# Antibody Fv substitutions against an archaeal glutaredoxin

The target was glutaredoxin from a Thermoprotei archaeon: MPSVSRIYIKIKGDGGYWYQTVRDWILYIKDLLEEEYSIEVSLIEDKSRDDMPEVYINDKFVFKGVPGEEGYLIELLKKELDNMFSRGVRKDQLGHQ

Starting Fv, numbered sequentially along each chain: VH: EVQLQQSGTVLARPGASVKMSCEASGYNFTEGFTHWLKKRPGQGLEWIGTIAPGLGKISYNQRFKGKAKLTAVTSTSTAYMELSSLTNEDSAVYYCTRPSPETPRPLLMDYWGQGTTLTVSS VL: DIQMTQTTSSLSASLGDRVTISCRASQDIYRLLTWYQQKPDGTVKLLIYYAKKLQSGVPSRFSGSGSGTDYSLTISNLEQEDVANYFCQQNFRLPATFGGGTKLEIK

A model of the two together, with the target as the first chain:
């Protein structure tokens, strides 16, 4: 995947207010993630769960609920993306991404 | 139409406590966050804390922990802030705010109450 | 805490001018920067969110720019109704923090 990988972020919940809050939040920041990781992000909605929203990246669970601040949402998503693209070999220091 | 109606001006003595209110209308009060802010003349706004009744969540700025107490009554769609052990430093205008229910962004402050002025004097 | 700095506290301009108001964060806030307008009557309006997204109902003469730590609000074709205090807010981390504001006057 040398140029661009497509990443699927799934949000699962009841489609109500808190689900929409997290969904819209992800949509507003997806271009930040696309730019940083050189990826394309697709959002998948699954409104079949009668509970707080859950978020998955490529079917891997990332978190449940409503993060209390936007920076925390970003960090939760980046933690998983770092793992997927091997950016966390030494997570912040080694100079190879 | 979203509205936040705050309680009236308060004059208080040092050492007292005050409880001010923020009555919400035009949206489901359990949907969203209510923020409280402090504005002193010549200073920037300070975030005091946030209450989200539908999440059972309260967050405080560490600088106001012990000074401010946030509560809510969902049956009347009213948020409250109590300030205790008042000093002259507590004289300020206090605002309640919330994000838009249509484009929810938790830390955005789309709607503002008119403010409650608190004056603490001996 | 993330400090937000607006070094210009007041500024005076003519009708039709273009003005730019700056806001600096003490660390990267990932474009999670909001601009507010407080009119002289005390009412507050959200103008710009996510550094450059225009809030619904806000005139297109308002625009936002910036990334990292440096952000700007630009008002083109200045109108009398733009007399207000303009302040920024970072919404990246709690506690939410605000710039000190820039009061705009029309001469």
């Amino acid at each position: 995947m040398p140029s661009v990988s497509r990443i699927y972020i799934k949000i699962k919940g009841d489609g109500g207010y808190w689900y929409q809050t997290v969904r819209d939040w992800i949509l507003y920041i997806k271009d930040l993630l696309e730019e940083e990781y050189s990826i394309e992000v697709s959002l998948i909605e699954d409104k079949s769960r009668d509970d707080m929203p859950e978020v998955y990246i490529n079917d891997k669970f990332v978190f449940k609920g409503v993060p209390g601040e936007e920076g925390y949402l970003i960090e939760l998503l980046k933690k998983e993306l770092d793992n997927m693209f091997s950016r966390g070999v030494r997570k912040d220091q080694l100079g190879h991404q | 139409e979203v509205q936040l109606q705050q309680s009236g001006t308060v004059l208080a003595r040092p050492g007292a406590s005050v409880k001010m209110s923020c009555e919400a209308s035009g949206y489901n009060f359990t949907e969203g966050f209510t923020h409280w802010l402090k504005k002193r003349p010549g200073q920037g706004l300070e975030w005091i804390g946030t209450i989200a009744p539908g999440l059972g969540k309260i967050s405080y700025n560490q600088r106001f922990k012990g000074k401010a107490k946030l509560t809510a009554v969902t049956s009347t769609s009213t948020a409250y802030m109590e300030l205790s052990s008042l000093t002259n430093e507590d004289s300020a205008v206090y605002y309640c705010t919330r994000p838009s229910p249509e484009t929810p962004r938790p830390l955005l402050m789309d709607y503002w109450g008119q403010g409650t002025t608190l004056t603490v004097s001996s | 805490d993330i400090q937000m700095t607006q070094t210009t506290s007041s500024l005076s301009a003519s009708l039709g001018d273009r003005v730019t108001i700056s806001c600096r964060a003490s660390q990267d806030i990932y474009r999670l920067l909001t601009w507010y307008q407080q009119k002289p009557d005390g009412t507050v309006k959200l103008l710009i969110y996510y550094a450059k997204k225009l809030q619904s109902g806000v005139p297109s003469r308002f625009s936002g720019s910036g990334s990292g730590t440096d952000y700007s609000l630009t008002i083109s074709n200045l109108e009398q109704e733009d007399v207000a205090n303009y302040f920024c807010q970072q919404n990246f981390r709690l506690p939410a923090t605000f710039g000190g504001g820039t009061k705009l006057e029309i001469k």

All structures and binding effects were predicted by computer, not measured.

## Heavy P106->A

Heavy P106, in CDR-H3, rested against target T21 and W25. Relative to the parent sequence, P106->A was predicted to bind about the same, and was not kept. Alanine retained only the W25 contact, and light L94 lost a backbone hydrogen bond to target E69. The proline ring appeared dispensable.

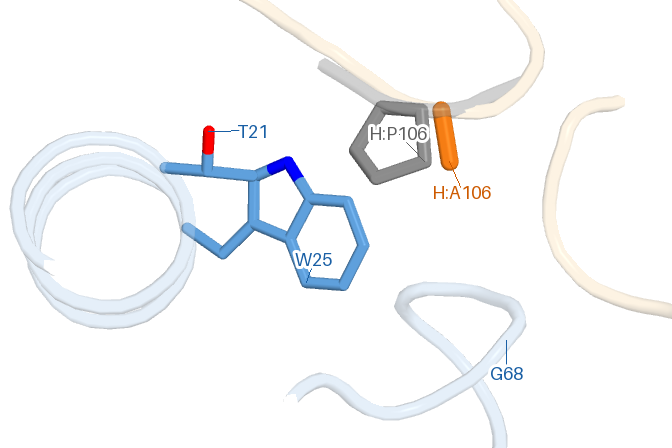
Heavy P106->A beside target T21, W25 and G68, with the old side chain gray, the new one orange and target residues blue. Only one of the repeated predictions is pictured each time, with dashes for its possible hydrogen bonds; the text counts only contacts that most of the models share.

## Heavy K57->F / heavy P106->A / heavy L107->N / light N91->G

Heavy K57 (CDR-H2) hydrogen-bonded to the target V66 backbone, and light N91 (CDR-L3) to target E70. In CDR-H3, heavy P106 touched target T21 and W25, and heavy L107 touched target E69. With these four substitutions, the binder was expected to bind more avidly, and this candidate became the parent sequence.

Heavy F57 lay against target G68, heavy A106 against W25 and E69, and heavy N107 against E69. Light G91 only grazed the target, while light Y50 gained a hydrogen bond to target E70. An aromatic ring over exposed glycine backbone may have helped, but no single substitution could be credited.

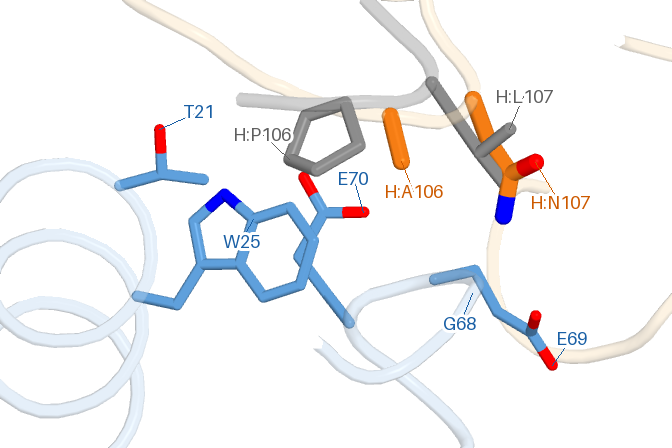
Heavy P106->A / heavy L107->N with target T21, W25, G68, E69 and E70.

## Light F92->D

Light F92, in CDR-L3, sat against target G71. The prediction for F92->D was a large impairment, and it was discarded. Aspartate made a backbone-to-backbone hydrogen bond with G71 but lost the packing. It probably also brought unwelcome negative charge toward the acidic target residues E69, E70 and E75.

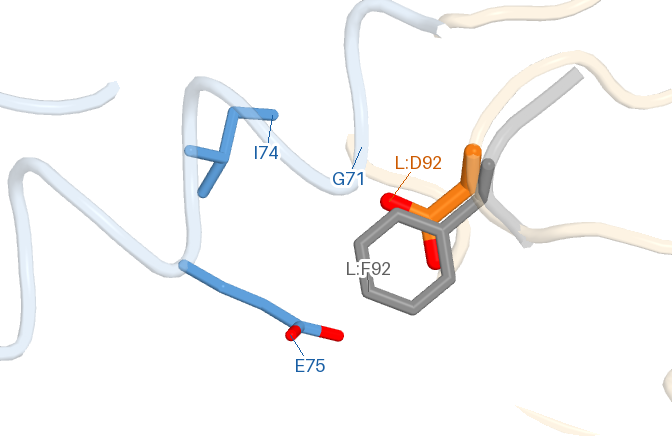
Light F92->D with target G71, I74 and E75.

## Heavy F33->W

Heavy F33, in CDR-H1, contacted target W18. Relative to the parent sequence, F33->W was predicted to bind better, and was carried forward. The larger indole reached both W18 and W25, probably covering more of the target's hydrophobic helix face. Elsewhere, light R31 gained a hydrogen bond to the target Y28 backbone, and heavy N107 stopped packing against target E69.

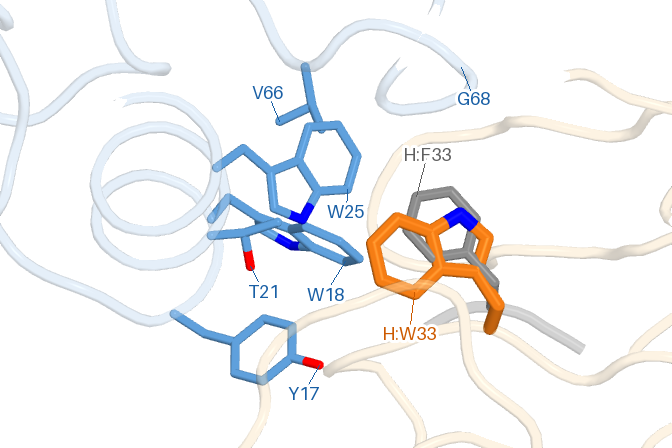
Heavy F33->W with target Y17, W18, T21, W25, V66 and G68.

## Light L32->N

Light L32, in CDR-L1, leaned on target Y28 and E70. With L32->N, the binder was expected to bind much as before, so leucine stayed. Asparagine hydrogen-bonded to E70, and nearby light-chain residues added contacts with target E70 and G71. These gains may have offset the lost leucine packing.

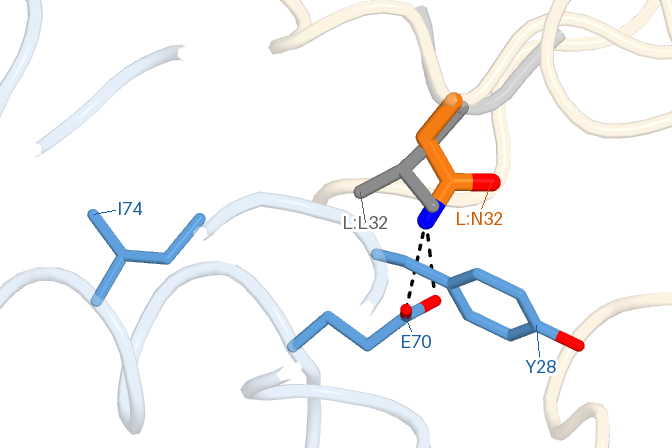
Light L32->N with target Y28, E70 and I74.

## Heavy L55->D

Heavy L55, in CDR-H2, nestled among target W18, M52 and V66. L55->D was modelled as a severe impairment and was dropped. Aspartate only brushed W18 and M52, and light R31 lost its hydrogen bond to the target Y28 backbone. A short, charged side chain is costly to strip of water and probably suited this greasy patch poorly.

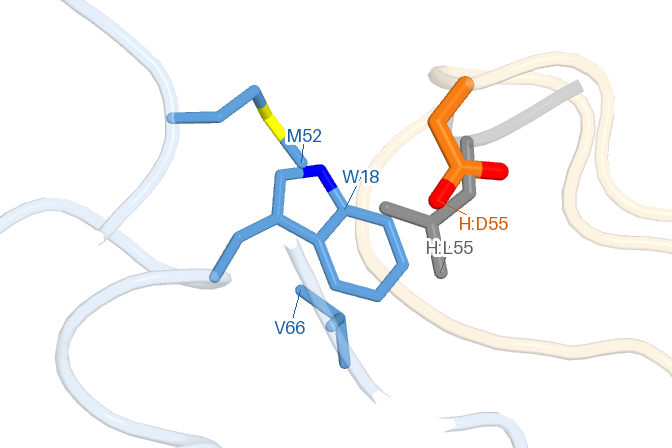
Heavy L55->D with target W18, M52 and V66.

## Heavy G54->S

Heavy G54, also in CDR-H2, made only glancing contact with target W18 and M52. Against the parent sequence, G54->S was predicted to bind about equally, and was not adopted. Serine hydrogen-bonded to W18, heavy A52 packed against the same ring, and light R93 reached target G71. The contacts did not explain the lack of benefit.

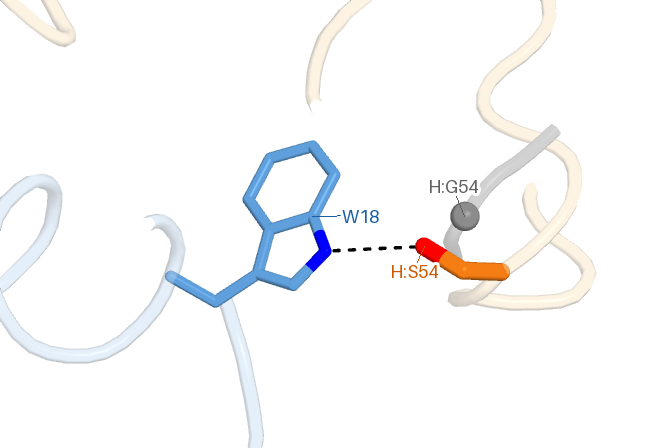
Heavy G54->S with target W18.

## Heavy W33->Y

Heavy W33 spanned target W18 and W25. With W33->Y, the binder was expected to bind less avidly, so tryptophan remained. Tyrosine, like the original phenylalanine, packed against W18 alone. This suggested that the position needed the reach of a two-ring side chain as well as aromatic character.

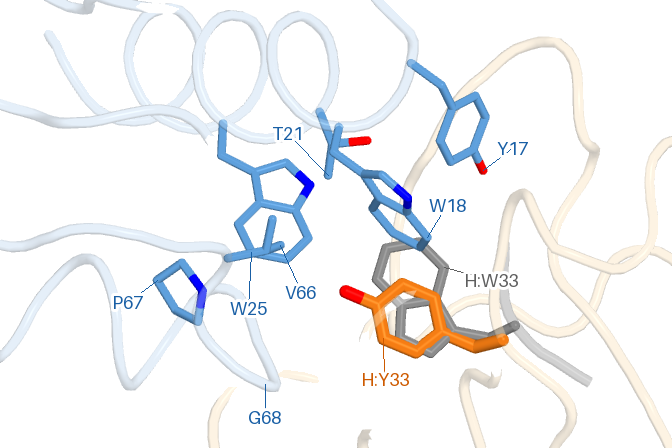
Heavy W33->Y with target Y17, W18, T21, W25, V66, P67 and G68.

## Heavy F57->L / heavy A106->Y / light Y30->D / light R31->S

Heavy F57 covered target G68, and heavy A106 skimmed target W25 and E70. In CDR-L1, light Y30 touched target L32 and I74. Light R31 packed against target Y28 and L32, hydrogen-bonded with Y28 and formed a salt bridge with target D31.

The computed result was a large impairment, and all four substitutions were discarded. The candidate could not be placed reliably on the target, so its contacts were unknown. Lost CDR-L1 interactions or crowding by heavy Y106 were plausible causes, but could not be separated.

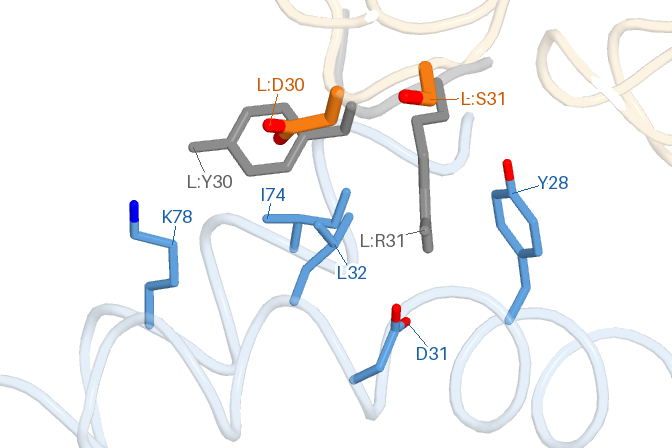
Light Y30->D / light R31->S, superimposed on the parent's pose, with target Y28, D31, L32, I74 and K78.

## Light K53->R

Light K53, in CDR-L2, lay against target Y28. Relative to the parent sequence, K53->R was predicted to bind similarly, and lysine was retained. Arginine made the same contact, so either long, basic side chain seemed adequate beside this ring.

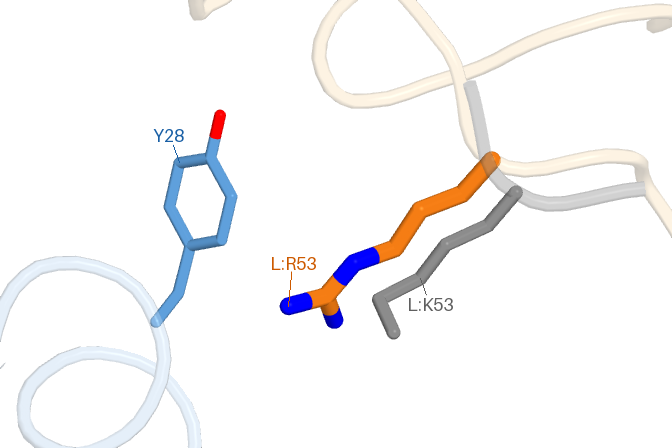
Light K53->R with target Y28.

## Heavy F57->H

Heavy F57 rested on target G68. With F57->H, the binder was expected to hold the target about as before, and the parent sequence stood. Histidine gave up the G68 packing and only grazed target V66, while heavy W33 gained contact with V66. Either that compensated, or the G68 contact mattered little.

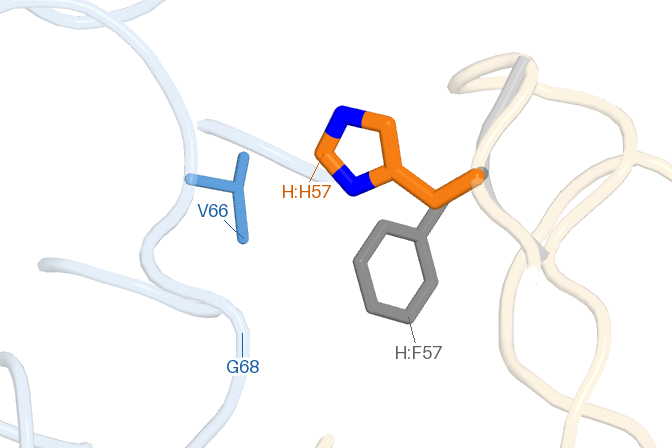
Heavy F57->H with target V66 and G68.

## Light Y50->V

Light Y50, in CDR-L2, packed against target Y28 and hydrogen-bonded to it through its own backbone. Y50->V was a predicted improvement and entered the parent sequence. Valine kept the packing without the hydrogen bond. Light R93 gained contact with target G71, and the light L94 backbone bonded to target E69. The smaller side chain may have let CDR-L3 settle more closely.

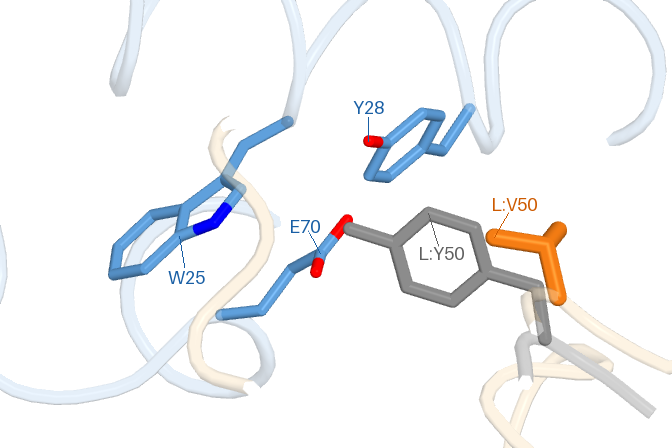
Light Y50->V with target W25, Y28 and E70.

## Light V50->D

Light V50 touched target Y28. Compared with the parent sequence, V50->D was predicted to bind worse, and was rejected. Aspartate found no stable partner, light Y49 lost its Y28 contact, and light L94 lost its bond to target E69, although CDR-H3 gained contacts with target W25, E69 and E70. Being smaller than tyrosine was apparently insufficient without a nonpolar surface.

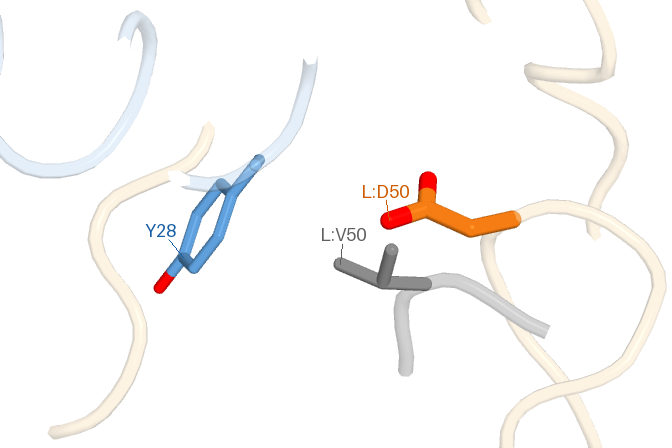
Light V50->D with target Y28.

## Light Y49->V

Light Y49, a framework residue, also bordered target Y28. With Y49->V, the binder was expected to bind less avidly, so tyrosine stayed. Valine made no lasting contact, probably because it was too short. Heavy L55 also lost contact with target M52, and a new hydrogen bond from the heavy P104 backbone to target W25 seemed not to compensate.

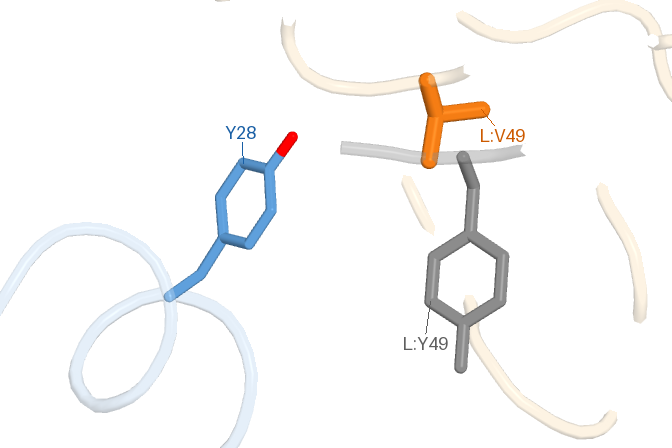
Light Y49->V with target Y28.

## Heavy W33->R

Heavy W33 by now contacted target W18, T21, W25 and V66. W33->R came out as a predicted impairment and was set aside. Arginine exchanged all that packing for a hydrogen bond to the target G68 backbone. Length alone apparently could not replace the broad indole face.

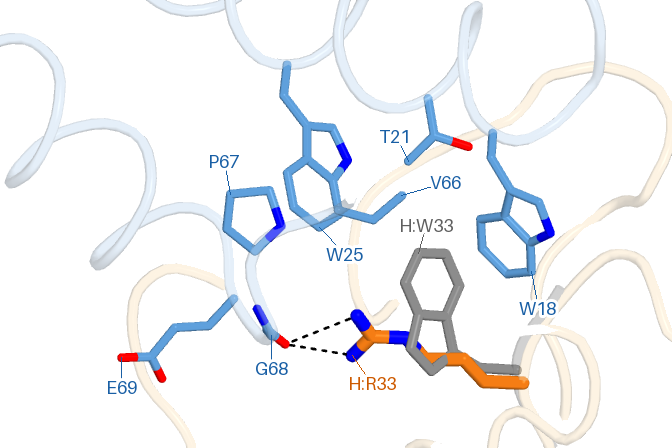
Heavy W33->R with target W18, T21, W25, V66, P67, G68 and E69.

## Heavy R105->W

Heavy R105, in CDR-H3, only skirted target D24, W25 and Y28. Relative to the parent sequence, R105->W was predicted to bind far worse, and was not kept. Tryptophan packed against target W25, Y28 and E70, and its neighbours gained backbone hydrogen bonds. However, light R31 lost its bond to the target Y28 backbone, light Y49 its Y28 packing, and light R93 its salt bridge with target E69. The bulky ring probably made its contacts at the light chain's expense.

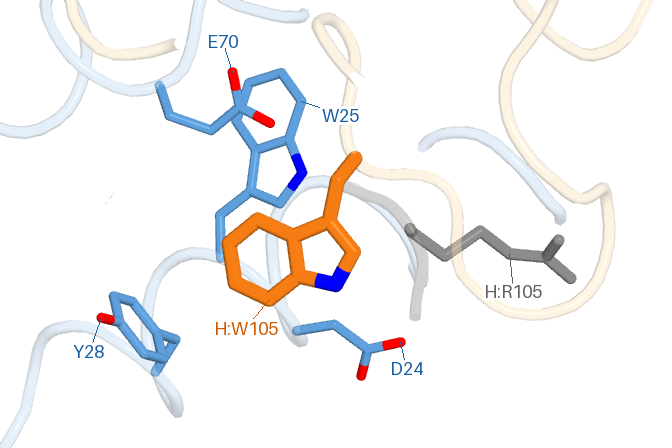
Heavy R105->W, with the parent superimposed on the new pose, beside target D24, W25, Y28 and E70.

## Heavy G32->S / heavy L55->D / light Y49->S / light R93->K

Heavy G32 (CDR-H1) brushed target Y17 and W18, heavy L55 contacted target W18, M52 and V66, and light Y49 touched target Y28. Light R93 (CDR-L3) formed salt bridges with target E69 and E75 and packed against G71 and E75. With these substitutions, the binder was expected to bind far less avidly, and none was retained.

The pose shifted. Heavy S32 had no persistent contact, heavy D55 met target Y17 and hydrogen-bonded to W18, light S49 scarcely reached target Y28, and light K93 touched target E69 without either salt bridge. Heavy L55->D had been very damaging alone and likely contributed, though the other substitutions' shares were unresolved.

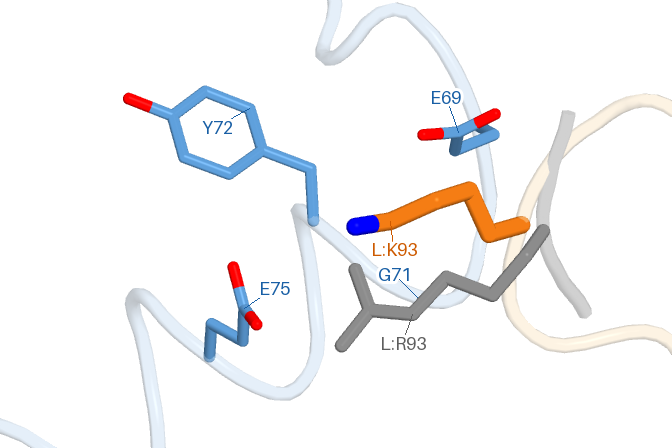
Light R93->K with target E69, G71, Y72 and E75.

## The resulting design

The best design carried heavy F33->W / K57->F / P106->A / L107->N and light Y50->V / N91->G. It was predicted to bind far better than the starting Fv, with a confidently modelled interface.

Its sequence was: VH: EVQLQQSGTVLARPGASVKMSCEASGYNFTEGWTHWLKKRPGQGLEWIGTIAPGLGFISYNQRFKGKAKLTAVTSTSTAYMELSSLTNEDSAVYYCTRPSPETPRANLMDYWGQGTTLTVSS VL: DIQMTQTTSSLSASLGDRVTISCRASQDIYRLLTWYQQKPDGTVKLLIYVAKKLQSGVPSRFSGSGSGTDYSLTISNLEQEDVANYFCQQGFRLPATFGGGTKLEIK

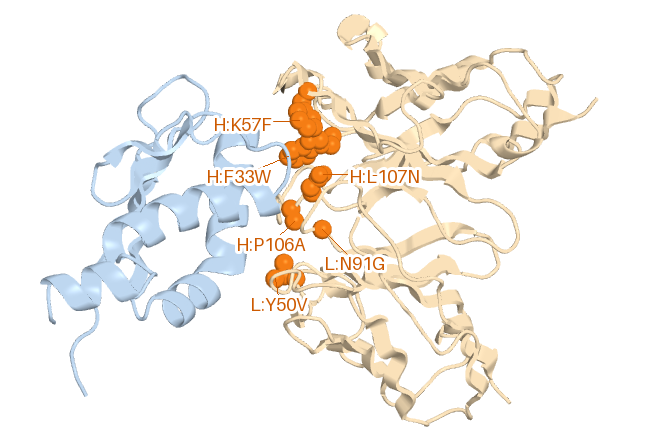
The whole final complex, with the target pale blue, the binder pale orange and side chains that differ from the start as orange spheres.

## What the predictions favored

On the heavy chain, the predictions favored hydrophobic cover for target W18, W25, M52 and V66, supplied by tryptophan at 33 and leucine at 55. Around target Y28, they favored tyrosine at light 49 and a compact, nonpolar valine at light 50. Light 92 did far better with an aromatic ring against target G71 than with an acid.

Light R31 and R93 paired with the target's acidic residues, and light Y30 reached target L32, I74 and K78, but these three were changed only in combinations, so their importance was less certain. Heavy 54, 57 and 106 and light 32 and 53 tolerated the single substitutions tried.

The predictions argued against aspartate at heavy 55, light 50 or light 92, a smaller ring or arginine at heavy 33, and shortening light 49. They also disfavored tryptophan at heavy 105, where added local contact came with losses across the light chain.